Reading a nanobody's interface with a cupin barrel protein

The surface this nanobody covers is made of strands bearing acidic and hydrophobic side chains, together with nearby loops and the end of a short helix. It belongs to a cupin 2 conserved barrel domain-containing protein from an unclassified Chloroflexota bacterium, and the sequence may be just one domain. Every structure and outcome here comes from computer prediction, with nothing measured at the bench.

Target: MPGLMKKNLDAPDETMSYPDGSRAQMLALGESFVARSTLLPGWSWDTQVRRYGGGPSCPMTHREYVVSGRIRYVFDDGSEAEAQPGDHLLIPPGHRGAVIGGEPCVLLDW

Starting nanobody: QVQLQESGGGLVQAGGSLRLSCVASGRTARMILTVWFRQAPGKERKFVAAILFLKTDYAESVKGRFTISRDNAKNTVHLQMNSLKPEDTAVYYCHSIPSLDLRGYWGKGTQVTVSS

In silico complex, binder last:
């Protein structure tokens, strides 16, 4: 089918898995990408990345949309923000996320 | 265990270019998140550039001059450094988190010296 590109995040091109069973499923569509992160209750940068030798904060810029659940970000300058379903975020480098509450946080990232 | 090896450092005059490489060996794991840091003598380690899948990001001080890229077939990440300045002088380290092992691995570093 000329012009249409279709992929499904349930069949990702790559998956990043965390020790707690959280994951990010990633797809490429041409030169663009989309990811769906499913972060379980208790997930945080500190518990799932920093504890295992990853740096003190995420060095990447993210464009995110919160599908469900809630997440808190702490930034290198000490500022904080919480996000809830329907929030669309532009997140600068130097952040650490932590899932809030007892429900998984599902995010889209591009 | 994964081992990372940086290469491509050296002495170069201001305005010159160098291409650093970070090669993973040991267990066969794809480098998913790779970050270049640099450390000048007596200074703290600073972020330079990162690549996660297709997504790249750069420290403001190197934007437009440095380009990070990934060669999955060779399990290698490159840092192309153009328009080098004396303030780019540092030991450059790669840090990587492979897809099957969330432990972050560090290379030993490669010295970059930019003379005026």
């Amino acid at each position: 089918m000329p012009g249409l590109m279709k992929k499904n995040l349930d069949a990702p091109d790559e998956t990043m898995s965390y020790p707690d069973g959280s994951r990010a499923q990633m797809l490429a569509l041409g030169e663009s990408f989309v990811a769906r992160s499913t972060l379980l209750p208790g997930w945080s940068w500190d518990t799932q990345v920093r504890r295992y030798g990853g740096g003190p904060s995420c060095p990447m810029t993210h464009r995110e949309y919160v599908v469900s659940g809630r997440i808190r970000y702490v930034f290198d300058d000490g500022s904080e923000a919480e996000a809830q379903p329907g929030d669309h975020l532009l997140i600068p480098p130097g952040h650490r996320g932590a899932v809030i509450g007892g429900e998984p946080c599902v995010l889209l990232d591009w | 265990q994964v081992q990372l090896q940086e290469s491509g450092g050296g002495l170069v005059q201001a305005g010159g270019s160098l291409r650093l490489s970070c090669v993973a060996s040991g267990r066969t794991a794809r480098m998913i998140l790779t970050v270049w840091f640099r450390q000048a003598p007596g200074k703290e380690r600073k972020f330079v550039a990162a690549i996660l899948f297709l997504k790249t990001d750069y420290a403001e001080s190197v934007k437009g001059r440095f380009t990070i890229s990934r060669d999955n077939a060779k399990n290698t990440v490159h840092l192309q450094m153009n328009s080098l300045k004396p303030e780019d002088t540092a030991v450059y380290y790669c840090h990587s988190i492979p897809s099957l092992d969330l432990r972050g691995y560090w290379g030993k570093g490669t010295q970059v010296t930019v003379s005026s």

Numbering runs sequentially along each chain and follows no antibody scheme. Each design edits the reference, meaning the best nanobody so far, and is compared with it.

1. What do L52F, F53A and K55I do together in CDR2? The binder's L52 grazes target M16 and M60, while F53 lies across target D13, E14, M26, L27, A28 and F33. K55 touches target F33 and M60, hydrogen-bonds to T61 and H62, and forms a salt bridge with D109. Result: a predicted loss, with no reliable placement of the nanobody. Removing a broad aromatic contact and a charged anchor is a plausible cause, though the edits cannot be separated.

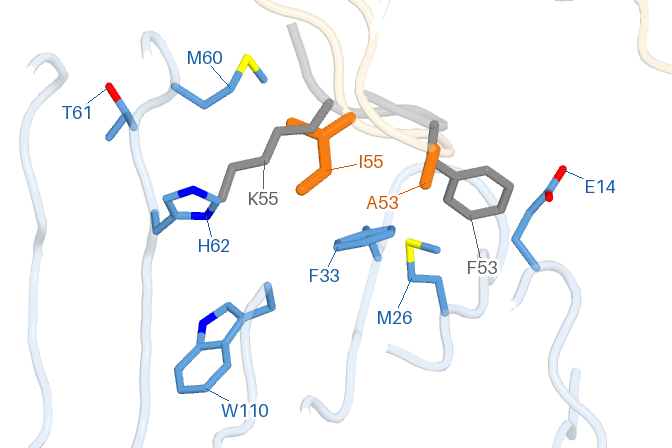
K55I and F53A near target E14, M26, F33, M60 and H62, with old side chains gray, new ones orange and target residues blue. Dashes in these pictures mark polar contacts in a single prediction; the text counts only contacts that most of the models share.

2. How does the nanobody fare with T56V, D57L and G104T? In CDR2, T56 brushes target M60, and D57 touches M60 and hydrogen-bonds to T61. In CDR3, G104 makes a backbone hydrogen bond with target Y52. Result: the predicted effect is negative, and the binding geometry is uncertain. Leucine cannot replace aspartate's hydrogen bonds, which may contribute.

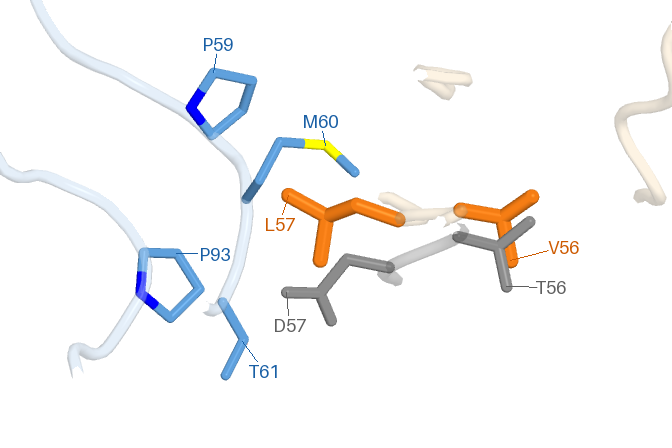
D57L and T56V beside target P59, M60 and T61.

3. What happens with I97R alone? This CDR3 isoleucine only skims target V49 and G54. Result: a large predicted gain, and this design becomes the reference. R97 lies against target M16 and Y18 and hydrogen-bonds to the S17 backbone. Binder L52 settles against M16, although binder R70 loses its salt bridge to target E14. Arginine probably suits the site because its long stem covers hydrophobic groups while its tip donates a hydrogen bond.

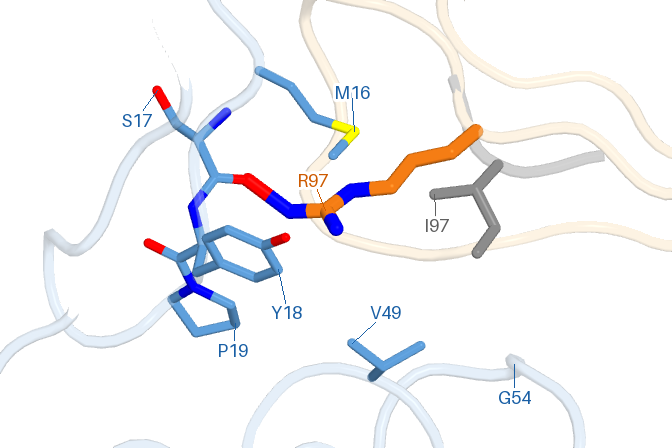
I97R with target M16, S17, Y18, V49 and G54.

4. Where do L33G, R97L and L102F lead? L33 in CDR1 lightly touches target M16 and M60, R97 holds the M16 to Y18 stretch, and L102 in CDR3 rests on target S17, Y18 and P19. Result: the design comes out behind in the prediction. G33 and L97 make no lasting contact, binder L52 leaves M16, and F102 keeps leucine's partners. Losing the arginine is a likely contributor.

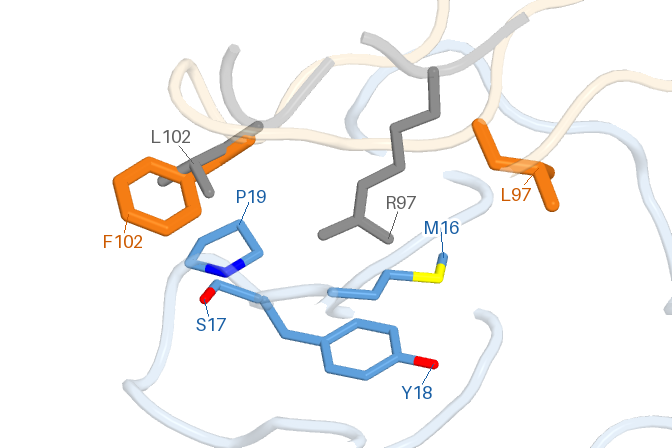
L102F and R97L along target M16, S17, Y18 and P19.

5. What about L52Q, R97L and G104A? Binder L52 now nestles against target M16, M26 and M60, R97 bonds to the S17 backbone, and G104 pairs with Y52. Result: the combination is predicted to diminish binding. Q52 only grazes the target, and L97 touches M16 without the hydrogen bond. A104 adds contact with target G53, and binder R70 and N72 engage E14, but these additions apparently do not compensate.

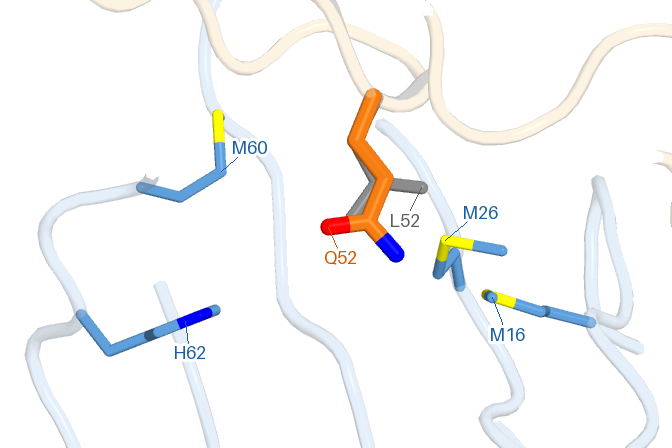
L52Q among target M16, M26, M60 and H62.

6. What does reversing a charge with R97E do? The arginine contacts target M16, S17 and Y18. Result: the predicted effect is strongly negative. E97 merely skims target V49 and G54, as isoleucine did. Binder L52 loses M16, and binder W106 loses a hydrogen bond to target G53. Glutamate is shorter and cannot donate to a backbone carbonyl, which probably explains its failure to stand in for arginine.

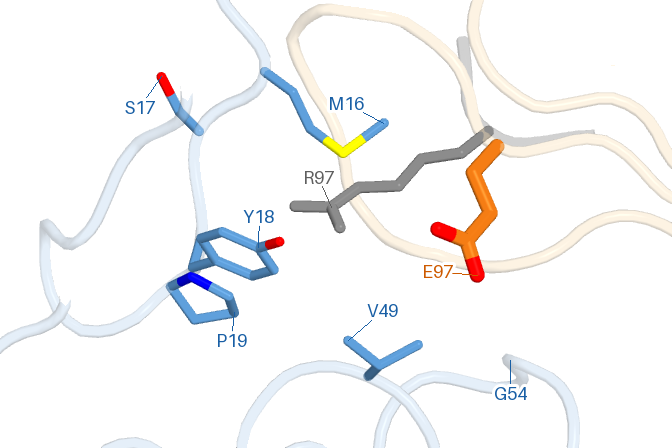
R97E with target M16, S17, Y18, V49 and G54.

7. How do I32Y, L54H and D57L play out? I32 in CDR1 touches target E14, L54 in CDR2 touches A28, and D57 hydrogen-bonds to T61. Result: a large predicted loss, leaving no trustworthy model of the complex. Both designs containing D57L end without a clear placement, which suggests the aspartate matters, but neither isolates it.

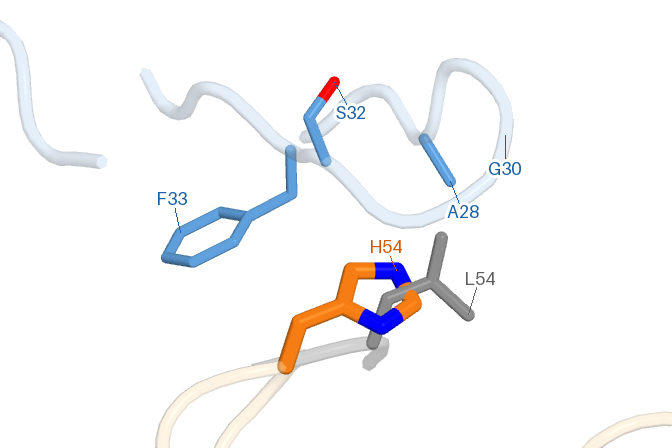
L54H near target A28, G30, S32 and F33.

8. What follows from R103Q? This CDR3 arginine leans on target Y52. Result: predicted binding is essentially unchanged, and the reference stays. Q103 keeps that contact and adds a hydrogen bond to the Y52 backbone. The positive charge seems dispensable here, and an extra hydrogen bond need not bring a gain.

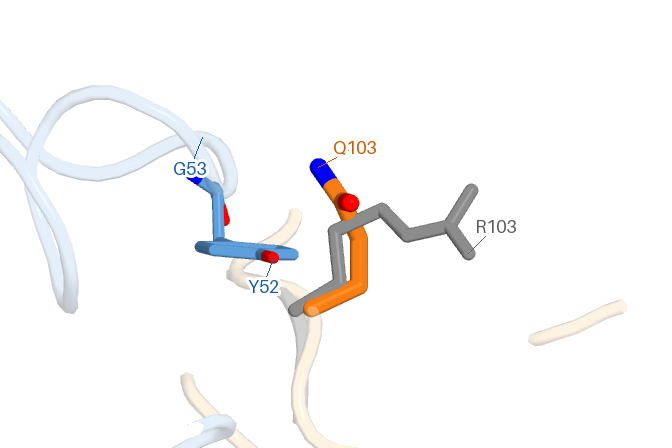
R103Q beside target Y52 and G53.

9. What does G104A do by itself? The glycine meets target Y52 backbone to backbone. Result: the edit is predicted to boost binding and is carried forward. A104 preserves the bond and adds contact with target G53. Elsewhere, binder R70 regains E14, while I32 loses E14 and W106 loses its bond to G53. The methyl group may fill a small gap or steady the backbone. Design 5 contained this same edit, so a combination can hide a useful part.

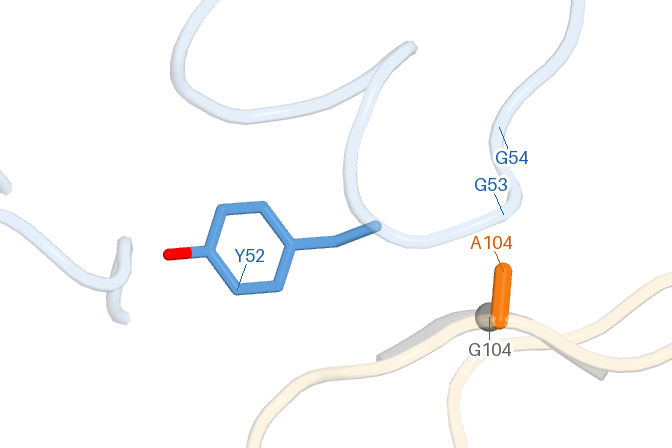
G104A next to target Y52, G53 and G54.

10. How does the interface respond to F53E? The binder's ring spans target D13, E14, M26 to A28, and F33. Result: the design falls behind in the prediction. E53 retains contact with F33 but puts a negative charge near D13 and E14, and the salt bridge from binder R70 disappears. Lost hydrophobic coverage and charge repulsion probably both count.

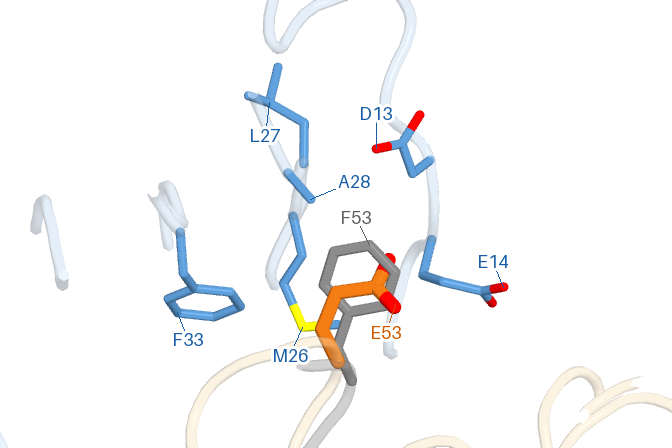
F53E with target D13, E14, M26, A28 and F33.

11. What comes of F53N, H95Y and R103D? F53 covers that same patch, H95 in CDR3 hydrogen-bonds to the target G53 backbone and touches G54, and R103 contacts Y52. Result: a steep predicted loss, with no dependable binding arrangement. Blame cannot be assigned, although every design that replaces F53 has lost ground.

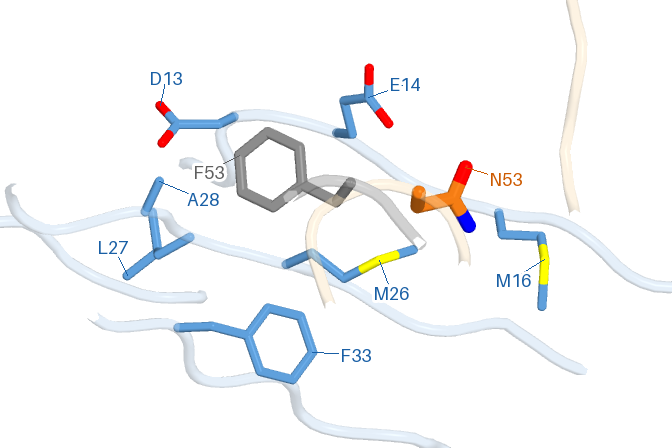
F53N with target D13, E14, M16, M26 and F33.

12. What is the effect of A29V, R97I and L102F? A29 in CDR1 has no lasting target contact, R97 touches target M16 and bonds to S17, and L102 lies along S17 to P19. Result: the design comes out far behind in the prediction. V29 stays clear, F102 keeps the same partners, and I97 only brushes M16. Binder H95 and R103 also lose their holds on target G53 and Y52. Undoing the edit of design 3 is the likeliest cause.

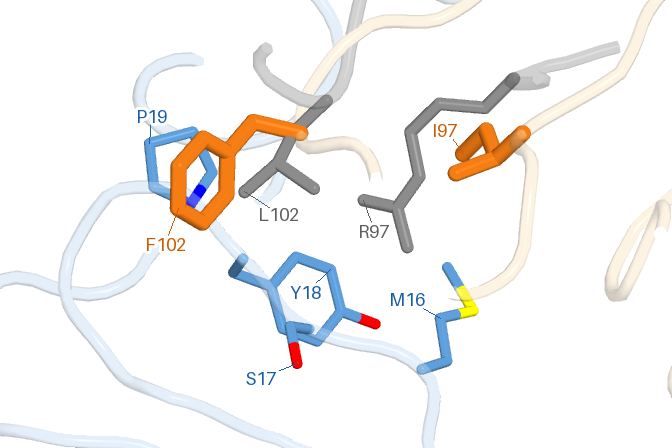
L102F and R97I along target M16, S17, Y18 and P19.

13. How do L54T, S99H and L102F fare? L54 touches target A28, S99 in CDR3 has no stable partner, and L102 contacts S17, Y18 and P19. Result: the predicted effect is positive, and all three edits enter the reference. T54 keeps A28, H99 hydrogen-bonds to target E14, and F102 extends its reach to Y52. Binder I32 gains E14 and M26, and K55 trades a bond to T61 for one to W110, while L52 loses M60 and R70 loses E14. The new CDR3 contacts may explain the gain, but no edit can claim it alone.

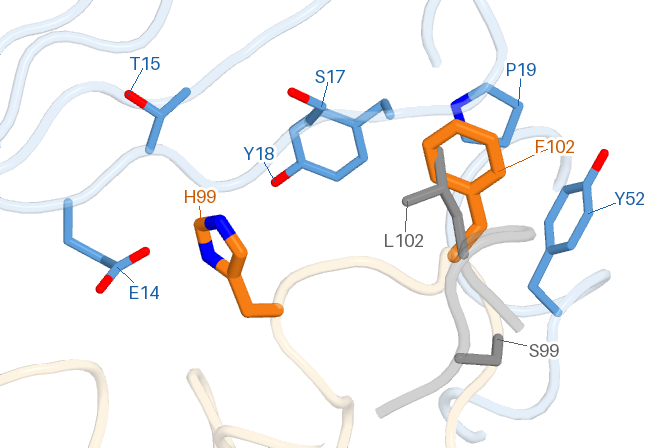
L102F and S99H with target E14, S17, Y18, P19 and Y52.

14. What happens with R97L, H99D and L100D, all in CDR3? R97 engages target M16 and S17, H99 bonds to E14, and L100 has no regular contact. Result: a predicted loss. L97 just grazes M16, neither aspartate finds a partner, and binder I32 and L52 shed contacts. The likely cost is the removal of both hydrogen-bond donors, perhaps compounded by added negative charge near E14.

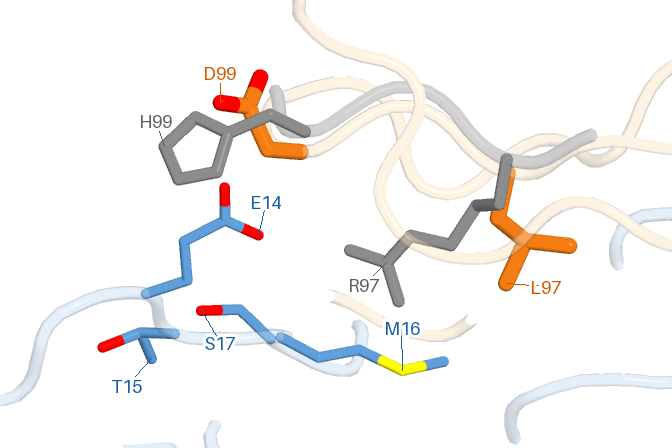
R97L and H99D near target E14, T15, M16 and S17.

15. What does I32P do to CDR1? The isoleucine touches target E14, M16 and M26. Result: the prediction comes out about level, so the reference is kept. P32 retains E14 and M16, and binder L33 picks up M16 as L52 lets go. A compact hydrophobic residue seems sufficient.

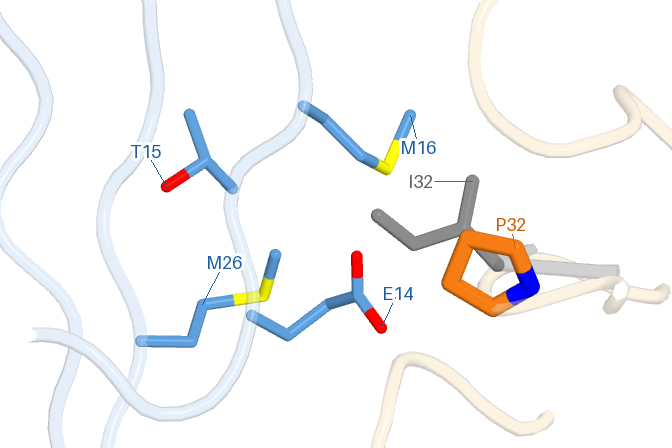
I32P beside target E14, M16 and M26.

16. Where do V35I, K55T and R103F take the design? V35 in CDR1 brushes target P59, and R103 leans on Y52. K55 touches target F33 and M60, forms the D109 salt bridge and bonds to the W110 backbone. Result: the edits are predicted to diminish binding sharply. I35 sits against P59 and F103 keeps Y52, but T55 retains only F33. Neighbouring binder residues L52 and T54 lose contacts too. The missing lysine is the leading suspect, though it is never tested alone.

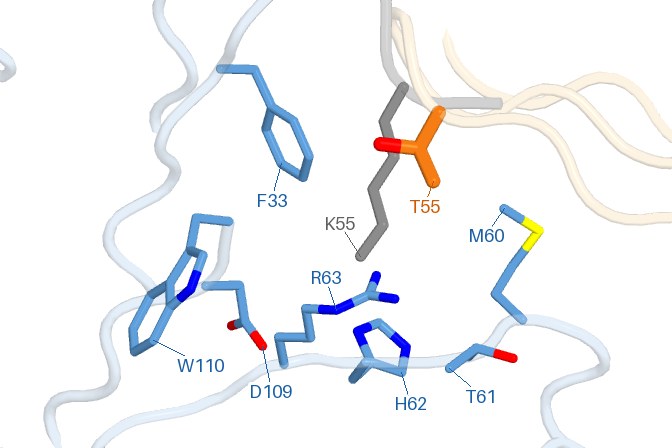
K55T with target F33, M60, H62, D109 and W110.

The best nanobody overall is design 13, carrying L54T, I97R, S99H, L102F and G104A. It comes out far ahead of the start in the prediction, and its interface is modelled with confidence.

Final nanobody: QVQLQESGGGLVQAGGSLRLSCVASGRTARMILTVWFRQAPGKERKFVAAILFTKTDYAESVKGRFTISRDNAKNTVHLQMNSLKPEDTAVYYCHSRPHLDFRAYWGKGTQVTVSS

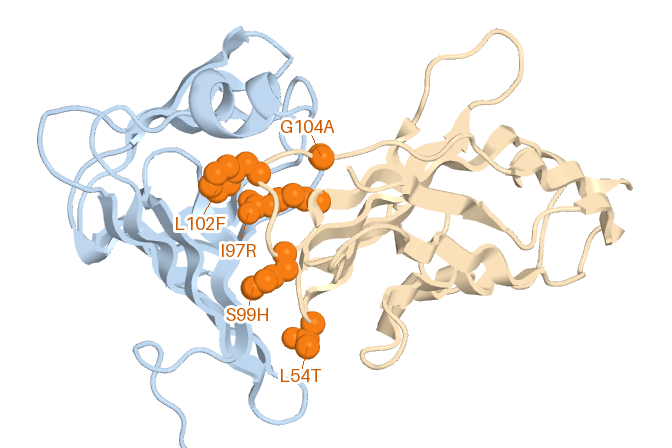
The whole final complex, with the target pale blue, the binder pale orange and side chains that differ from the start as orange spheres.

What does this target want from a binder? The predictions favor an aromatic ring at binder position 53 over target M26, A28 and F33, and a long hydrogen-bond donor, arginine, at 97 against M16 and S17. A small alanine suits 104, where the backbone pairs with target Y52. These three preferences rest on single edits.

With less certainty, the predictions favor leucine at 52 against the target's methionines, lysine at 55 for target D109, aspartate at 57 for T61, and histidine at 95 for G53. T54, H99 and F102 are favored as a set, while position 32 tolerates proline and 103 tolerates glutamine. They argue against acidic side chains near target D13 and E14, and against trading the polar anchors at 55, 57 and 97 for side chains that cannot make the same bonds.